Designing a minibinder for a DUF2961 domain-containing protein

The binder covers a surface of the DUF2961 domain-containing protein built mostly from loops, with a few strand residues and the end of the chain. Polar and charged side chains mingle there with leucine, proline and aromatic rings.

Target sequence: MQSMLGALPFQNGVVTRMINAENPTGEKGGGAKEIPNPDDPNLPHSFAAKDLGKGWKVRPFIDLDTGETKTLAAIEGPGCINHFWITTSAKQWRTLVIRIYWDGEESPSVEAPLGDFFAMGFDSHPHTVNSMPVVVAPQKGCNSYWQMPFRKHARITLSNDGTEKVGIIAYKLLYKLHEVPADAAYFHAQWRRSLSTRDHPEHTILDGVKGGGAYVGTYLAWTAHSQGWWGEGEVKFFLDGDDEYPTICDNGTEDYFGGAWGFHKSEKEPFEQVFNTPFVGMPLAHTGGTDGPRYFGLYRWHVLDSIGFAENLKVTVQTLGWWPDRTYQPLTDDVASTAFWYQSEPHTPFPELPPLVERWQR

Starting binder: LELDEDDIIELSDDWIILGIIPIDDDDEDDDDEDREEIIEFMREVLERRGDDPDDYLLRIGRYNGYRQLIAVRR

Computed backbone of the complex, before any changes:
Amino acid sequence: MQSMLGALPFQNGVVTRMINAENPTGEKGGGAKEIPNPDDPNLPHSFAAKDLGKGWKVRPFIDLDTGETKTLAAIEGPGCINHFWITTSAKQWRTLVIRIYWDGEESPSVEAPLGDFFAMGFDSHPHTVNSMPVVVAPQKGCNSYWQMPFRKHARITLSNDGTEKVGIIAYKLLYKLHEVPADAAYFHAQWRRSLSTRDHPEHTILDGVKGGGAYVGTYLAWTAHSQGWWGEGEVKFFLDGDDEYPTICDNGTEDYFGGAWGFHKSEKEPFEQVFNTPFVGMPLAHTGGTDGPRYFGLYRWHVLDSIGFAENLKVTVQTLGWWPDRTYQPLTDDVASTAFWYQSEPHTPFPELPPLVERWQR
Amino acid sequence: LELDEDDIIELSDDWIILGIIPIDDDDEDDDDEDREEIIEFMREVLERRGDDPDDYLLRIGRYNGYRQLIAVRR
């Protein structure tokens, strides 16, 4: 397999397409065909183009009503999605759910709140993400570079579970049409949230995976209701018949995300410092003020260090801090995560996504 | 501030939502003046339930026009 830069000279003959509101099917020659009609309530941006006509910017976005699900893309395979860009006018991105279905399957292989899919689960505190597979530009310009092969069909949907219409959804999906090698796996993502307890100071990041694949990333949205340090818990990977004891056991939450010494700016300035790198980061560290919760957003992308499995996979994190006597404190914190992995299809159906009232940021 | 007992949600033995308060669009006006009053109200709610408020951390969460009144066991 060639390096990312080394592969660029060998794109000859690959069919490239893009789906957006200006070319909803992605068909060859299908872009910019809408005609301005300033009086059409279904073309709200049409007034801007009223004097320019066909071939100009007339329909750059869609809307999404309360309770509505729209298909963002339906692509006949074989092919691969290479880039997904989206931004929305929604006030609360946890009301929006992205789902992806491979090859006509009824169960989604990707299911997550929209912001949590892009490592921006705390959308009320917008921030950048500057990483290899996921990039968030200022004002929530969200980008995925996960490579998503499909053999028969790809269907991407967005649902609005909220109580307000979303007036602007601007998006694009760039994809290529080509044969897919027989050993290529399908992209998956699963969102989970739990409230850890003193008796069960643990969050399940991923469970129920059957079959072979590779784990490729973790996004963690940690709401610390606890006081003090929250990052002592180990991330554990239970592989291929592991039950009580994991094959991979990280040193701590901080350590799994590639940090050290509390993510502090320095010994003299001992407060959490945000950072972004291609593979690990903490793009959000927000103090809640007096009596408010603290918010930490973290990512680790196993791009160079994917975790292979052959039979099954479970991934957990302990929620641990410190008691004053310097013993480990089981924390009562609020943890959400998005797990990212590749595996064959069909996959084990995901647990039902929690209703909005159980997704709400606390 | 008034909370109906029907508005209390026990999420687990360690997690109680004591209520939800709408926030004015101007968030800056709410911070310090009613915070202590809200905390004392949350303690009174816990006492009426037969709970010891000192067993809990009391949090006032803020997200998109709401304050969630949260009791989390220490």

Every structure and binding outcome here is a computed prediction, and none comes from an experiment. Residues numbered up to 74 are the binder's, and all higher numbers are the target's. Each step mutates the working design, meaning the best so far, and is judged against it.

1. Q: What do W15H in strand 2, E40R in the helix and Q68P in strand 4 do? A: Predicted affinity holds about level, and the working design stays. H15 keeps tryptophan's packing on target L195 and T332, loses H225, D333 and D334, and hydrogen-bonds to the backbone of T332 instead of S196, which may compensate. Positions 40 and 68 make little or no contact.

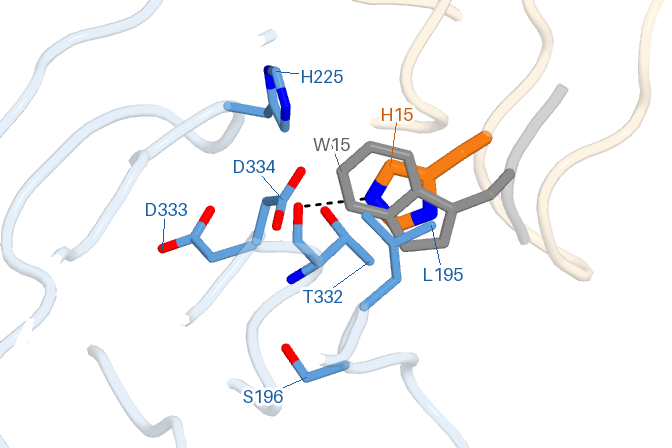
W15H near target L195, H225 and T332, with the old side chain gray, the new one orange and target residues blue. Each close-up shows one of several predicted models, with close polar atoms joined by dashes; the description keeps to bonds found in a majority of the models.

2. Q: How does the binder fare with D14Q in a loop and L58H and Y63A in strand 3? A: It is about equal by the score, so nothing is adopted. Q14 loses aspartate's hydrogen bond to the R198 backbone, and A63 retains only Q361 among tyrosine's partners. Fresh packing, including R35 and I60 against target D291, may offset this.

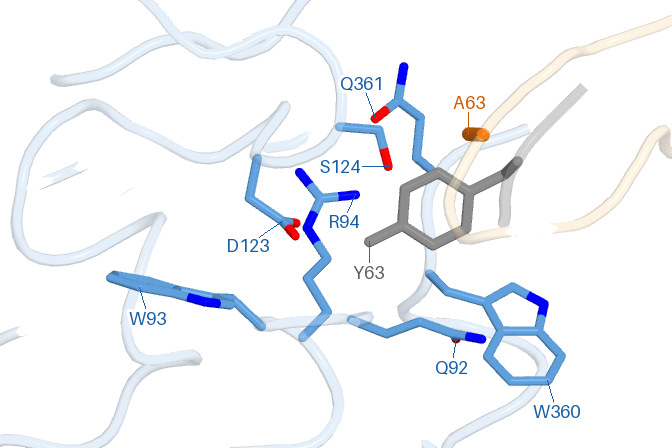
Y63A beside target Q92, D123, W360 and Q361.

3. Q: What follows from L57K and Y63L in strand 3, with R74Y at the binder's end? A: Predicted affinity decreases, and the set is dropped. The binder cannot be reliably placed on the target, so contacts offer no explanation.

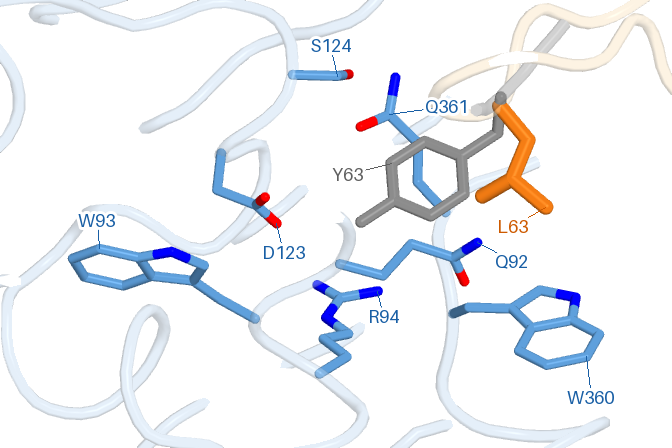
Y63L with target Q92, D123, W360 and Q361.

4. Q: What about L57I and G61S, both in strand 3? A: The pair is predicted to boost binding greatly and enters the working design. I57 rests against target S226 and Q227, which leucine only grazes. Serine adds a small hydroxyl-bearing side chain that packs against P293 and hydrogen-bonds to the R362 backbone. Either mutation, or both, could be responsible.

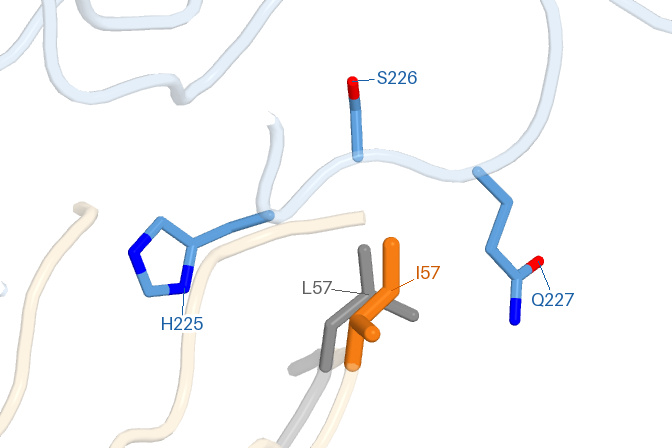
L57I beside target H225, S226 and Q227.

5. Q: What comes of L11E, W15L and Y63T, in strands 1, 2 and 3? A: The variant is a poorer predicted binder and is discarded. E11 and L15 merely brush target L195, tryptophan's bond to S196 disappears, and T63 keeps only W360. Since H15 and A63 are tolerated earlier, lost nonpolar cover over L195 is a plausible cause.

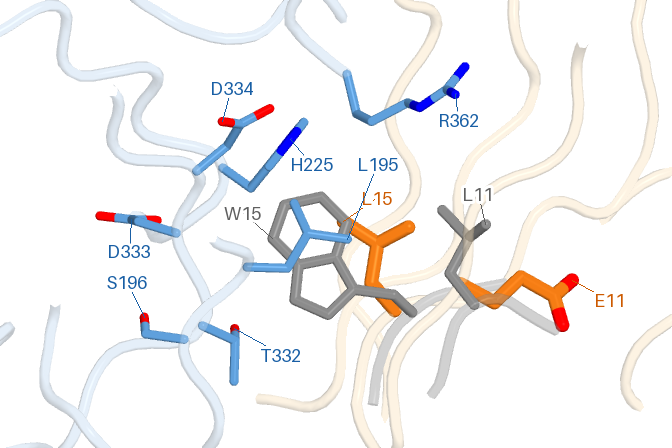
W15L and L11E near target L195, H225 and R362.

6. Q: How do R59S in strand 3 and Y66L in strand 4 perform? A: They are computed to be unfavorable and are left out. Arginine hydrogen-bonds to the backbone at target H225 and S226, whereas serine bonds only to H225 and no longer packs against it. Shorter reach probably matters, as Y66 has little contact to lose.

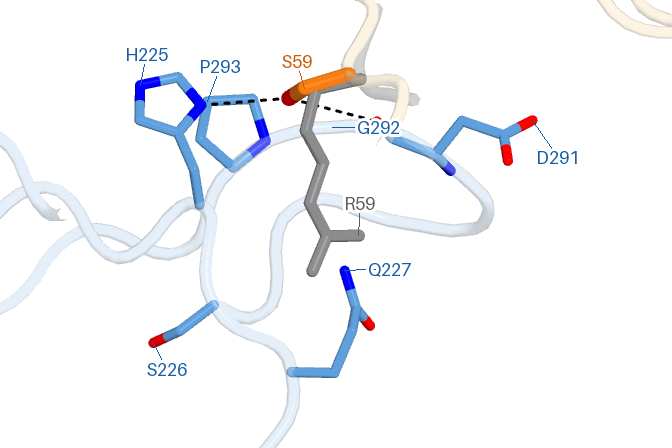
R59S near target H225, S226 and Q227.

7. Q: And R59N with Q68E? A: This pair is inferior by the score, so the working design stands. N59 contacts target H225 and P293 but misses S226, again suggesting that length counts. E68 forms a salt bridge with R362 while giving up glutamine's hydrogen bond to the Q361 backbone.

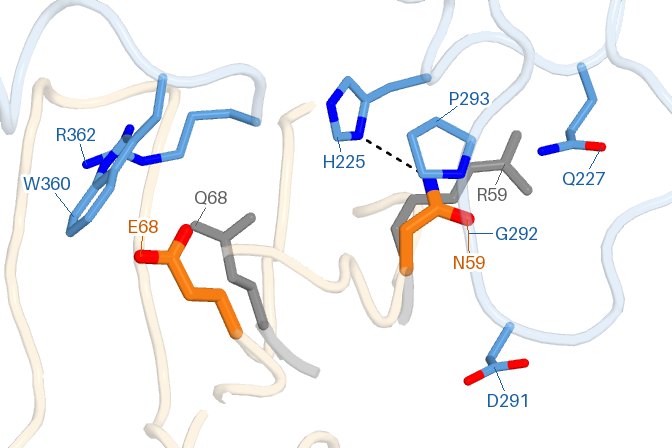
R59N and Q68E with target H225, P293 and R362.

8. Q: What happens with D32G in the helix, I57M in strand 3 and N64E in a loop? A: They are predicted to diminish binding and are not kept. M57 holds target Q227 but releases S226, and R59 also loses its bond there. That loosening, or a helix made more flexible by glycine, may outweigh E64's added contact with W360.

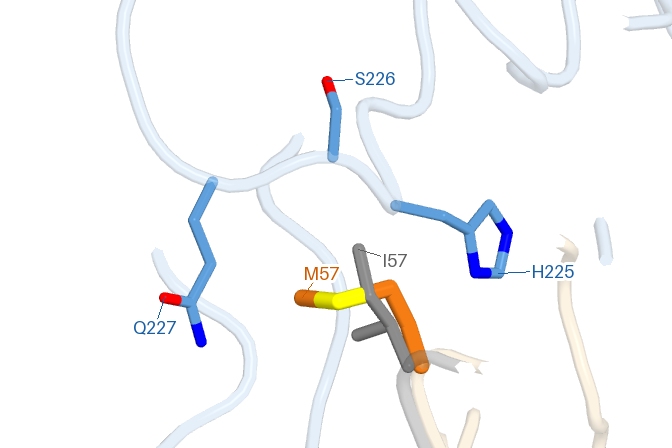
I57M beside target H225, S226 and Q227.

9. Q: Where do D14W and Y63I lead? A: Predicted affinity decreases sharply, and both are rejected. W14 still lies against target T197, R198 and T332 but lacks the bond to the R198 backbone. I63 loses Q92 and W360, while I57 leaves S226 and Q227. Step 2 tolerates similar losses at 14 and 63, so tryptophan's bulk may be shifting the binder.

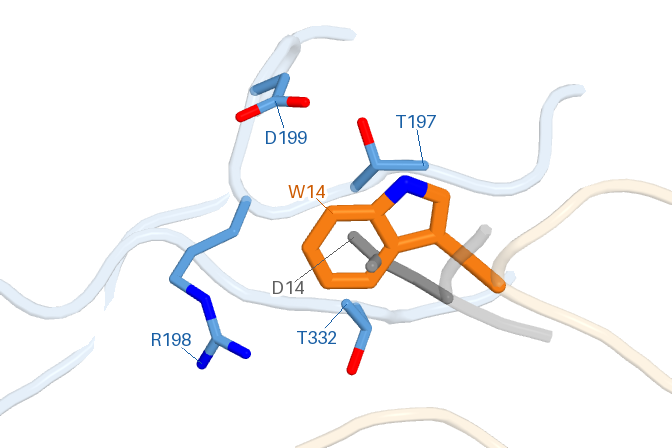
D14W among target T197, R198, D199 and T332.

10. Q: What is the effect of L58I in strand 3 and I70V in strand 4? A: The result is inferior by the score and is set aside. Position 58 skims target D291 either way, while the shorter V70 trades R362 for H225. Helix contacts with T290 and D291 thin out, hinting at a changed seating, but no clear cause emerges.

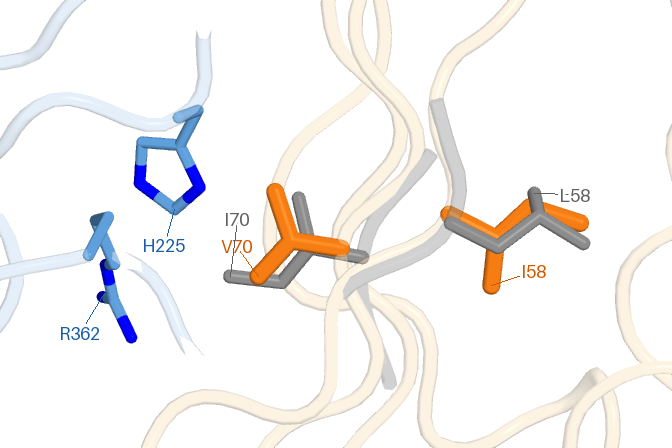
I70V and L58I with target H225 and R362.

11. Q: How about L11G in strand 1, R35G in the helix and I60V in strand 3? A: This is a far poorer predicted binder, and it is dropped. The glycines erase leucine's packing on target L195 and R362 and arginine's salt bridge to D291. S61 also loses its bond to R362. V60 preserves the backbone pairing with D291, making the glycines the likelier culprits.

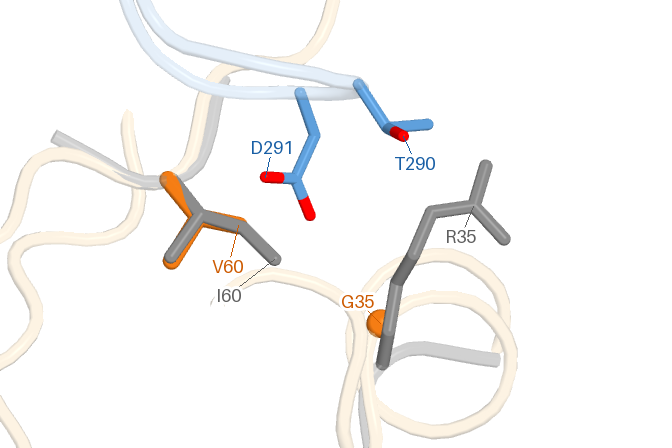
I60V and R35G beside target T290 and D291.

12. Q: What do S61M and Q68I bring? A: They are computed to be strongly unfavorable, and neither stays. The nonpolar side chains find packing, M61 on target H225 and P293 and I68 on W360. Neither replaces the former hydrogen bonds to Q361 and R362, suggesting that the target's tail prefers polar partners here.

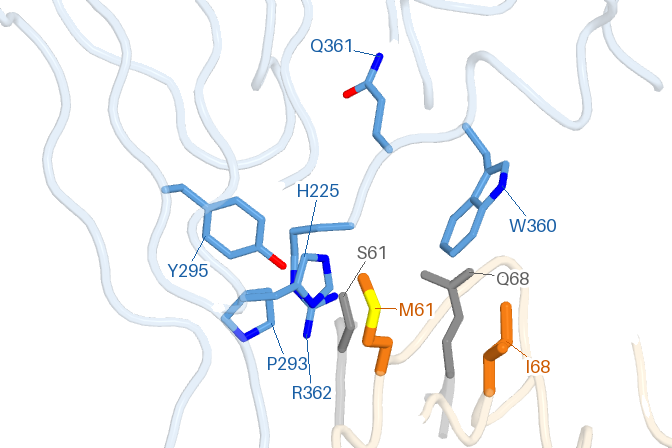
S61M and Q68I near target H225, P293, W360 and R362.

13. Q: What results from S12N in strand 1, I17E in strand 2 and E36K in the helix? A: Predicted affinity increases, and all three join the working design. N12 reaches the backbone of target L195 with a hydrogen bond. E17 pairs its negative charge with R362, which isoleucine scarcely meets. These gains may outweigh I57's lost packing on Q227 and Q68's lost bond to R362. K36 makes no lasting contact, and individual contributions are unresolved.

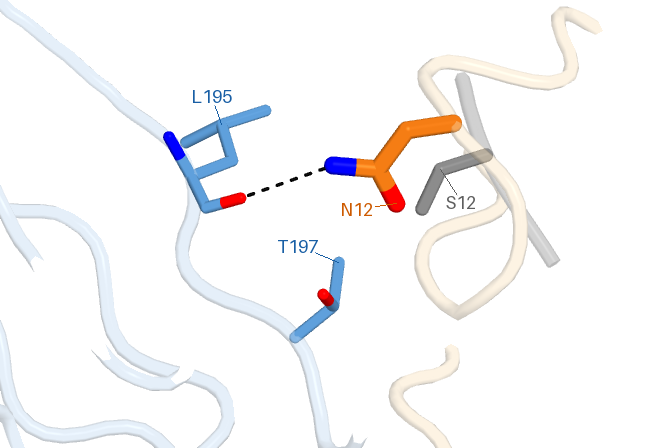
S12N beside target L195 and T197.

14. Q: How does the design respond to R35M and S61T? A: It becomes far inferior by the score, so both are discarded. Uncharged methionine forfeits the salt bridge to target D291. Threonine retains a hydroxyl and the P293 contact yet loses the bond to R362, perhaps because its extra methyl group reorients it. Either loss could account for the drop.

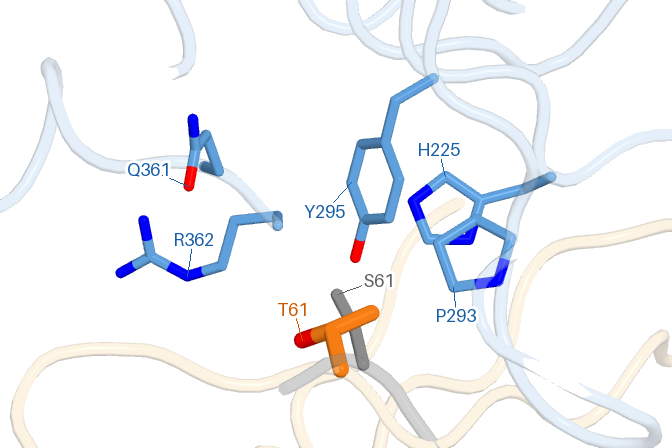
S61T near target P293, Y295 and R362.

15. Q: What do I57T, L58R and I60Y do along strand 3? A: They are predicted to diminish binding greatly and are rejected. Beforehand, I60 pairs its backbone with target D291, while I57 and L58 have only glancing contacts. The variant has no dependable modelled placement, so disruption of the strand's hydrophobic packing is only a guess.

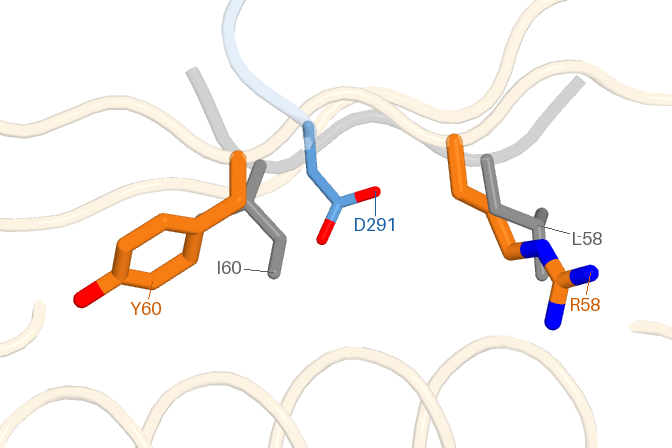
I60Y and L58R with target D291.

16. Q: And L11E with L58Q and I60E? A: Predicted affinity decreases steeply, leaving the working design unchanged. E11 abandons target L195 and R362, N12 loses its hydrogen bond, and W15 slips from H225 and D333. E60 keeps the backbone pairing, though its negative charge may sit poorly near D291.

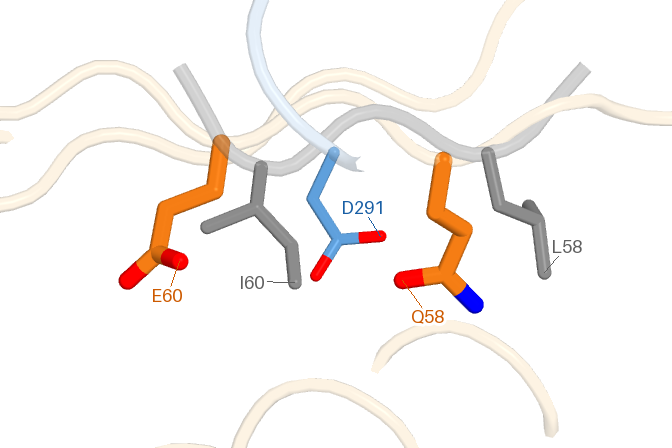
I60E and L58Q with target D291.

The best design comes from step 13. It carries S12N, I17E, E36K, L57I and G61S, has a confidently modelled interface, and is far superior to the start by the score.

Final binder: LELDEDDIIELNDDWIELGIIPIDDDDEDDDDEDRKEIIEFMREVLERRGDDPDDYILRISRYNGYRQLIAVRR

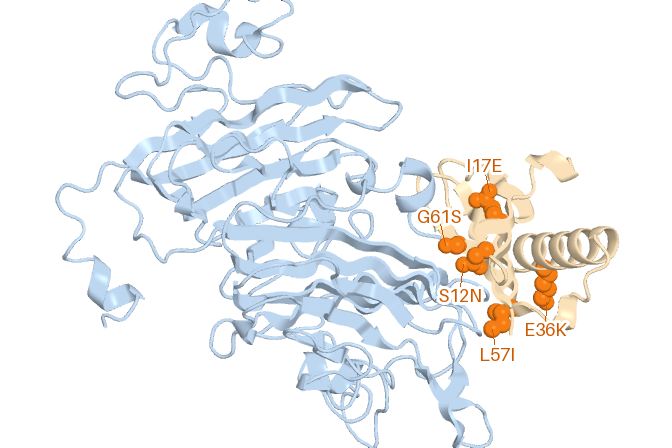
The whole final complex, with the target pale blue, the binder pale orange and side chains that differ from the start as orange spheres.

What does this target want? Because the mutations come in groups, preferences at single positions are inferences. Around target L195, the predictions favor nonpolar L11, an aromatic ring at 15 and hydrogen-bonding N12. At the target's tail, they favor a small hydroxyl at 61, an acid at 17 and polar Q68. Target D291 appears best served by positive R35 and backbone pairing from I60, and the H225 loop by long R59 with isoleucine at 57.

Position 63 appears more forgiving, at least in the starting design. The predictions argue against glutamate or glycine at 11, great bulk at 14, an uncharged residue at 35, shorter side chains at 59, tyrosine or glutamate at 60, and side chains larger than serine at 61.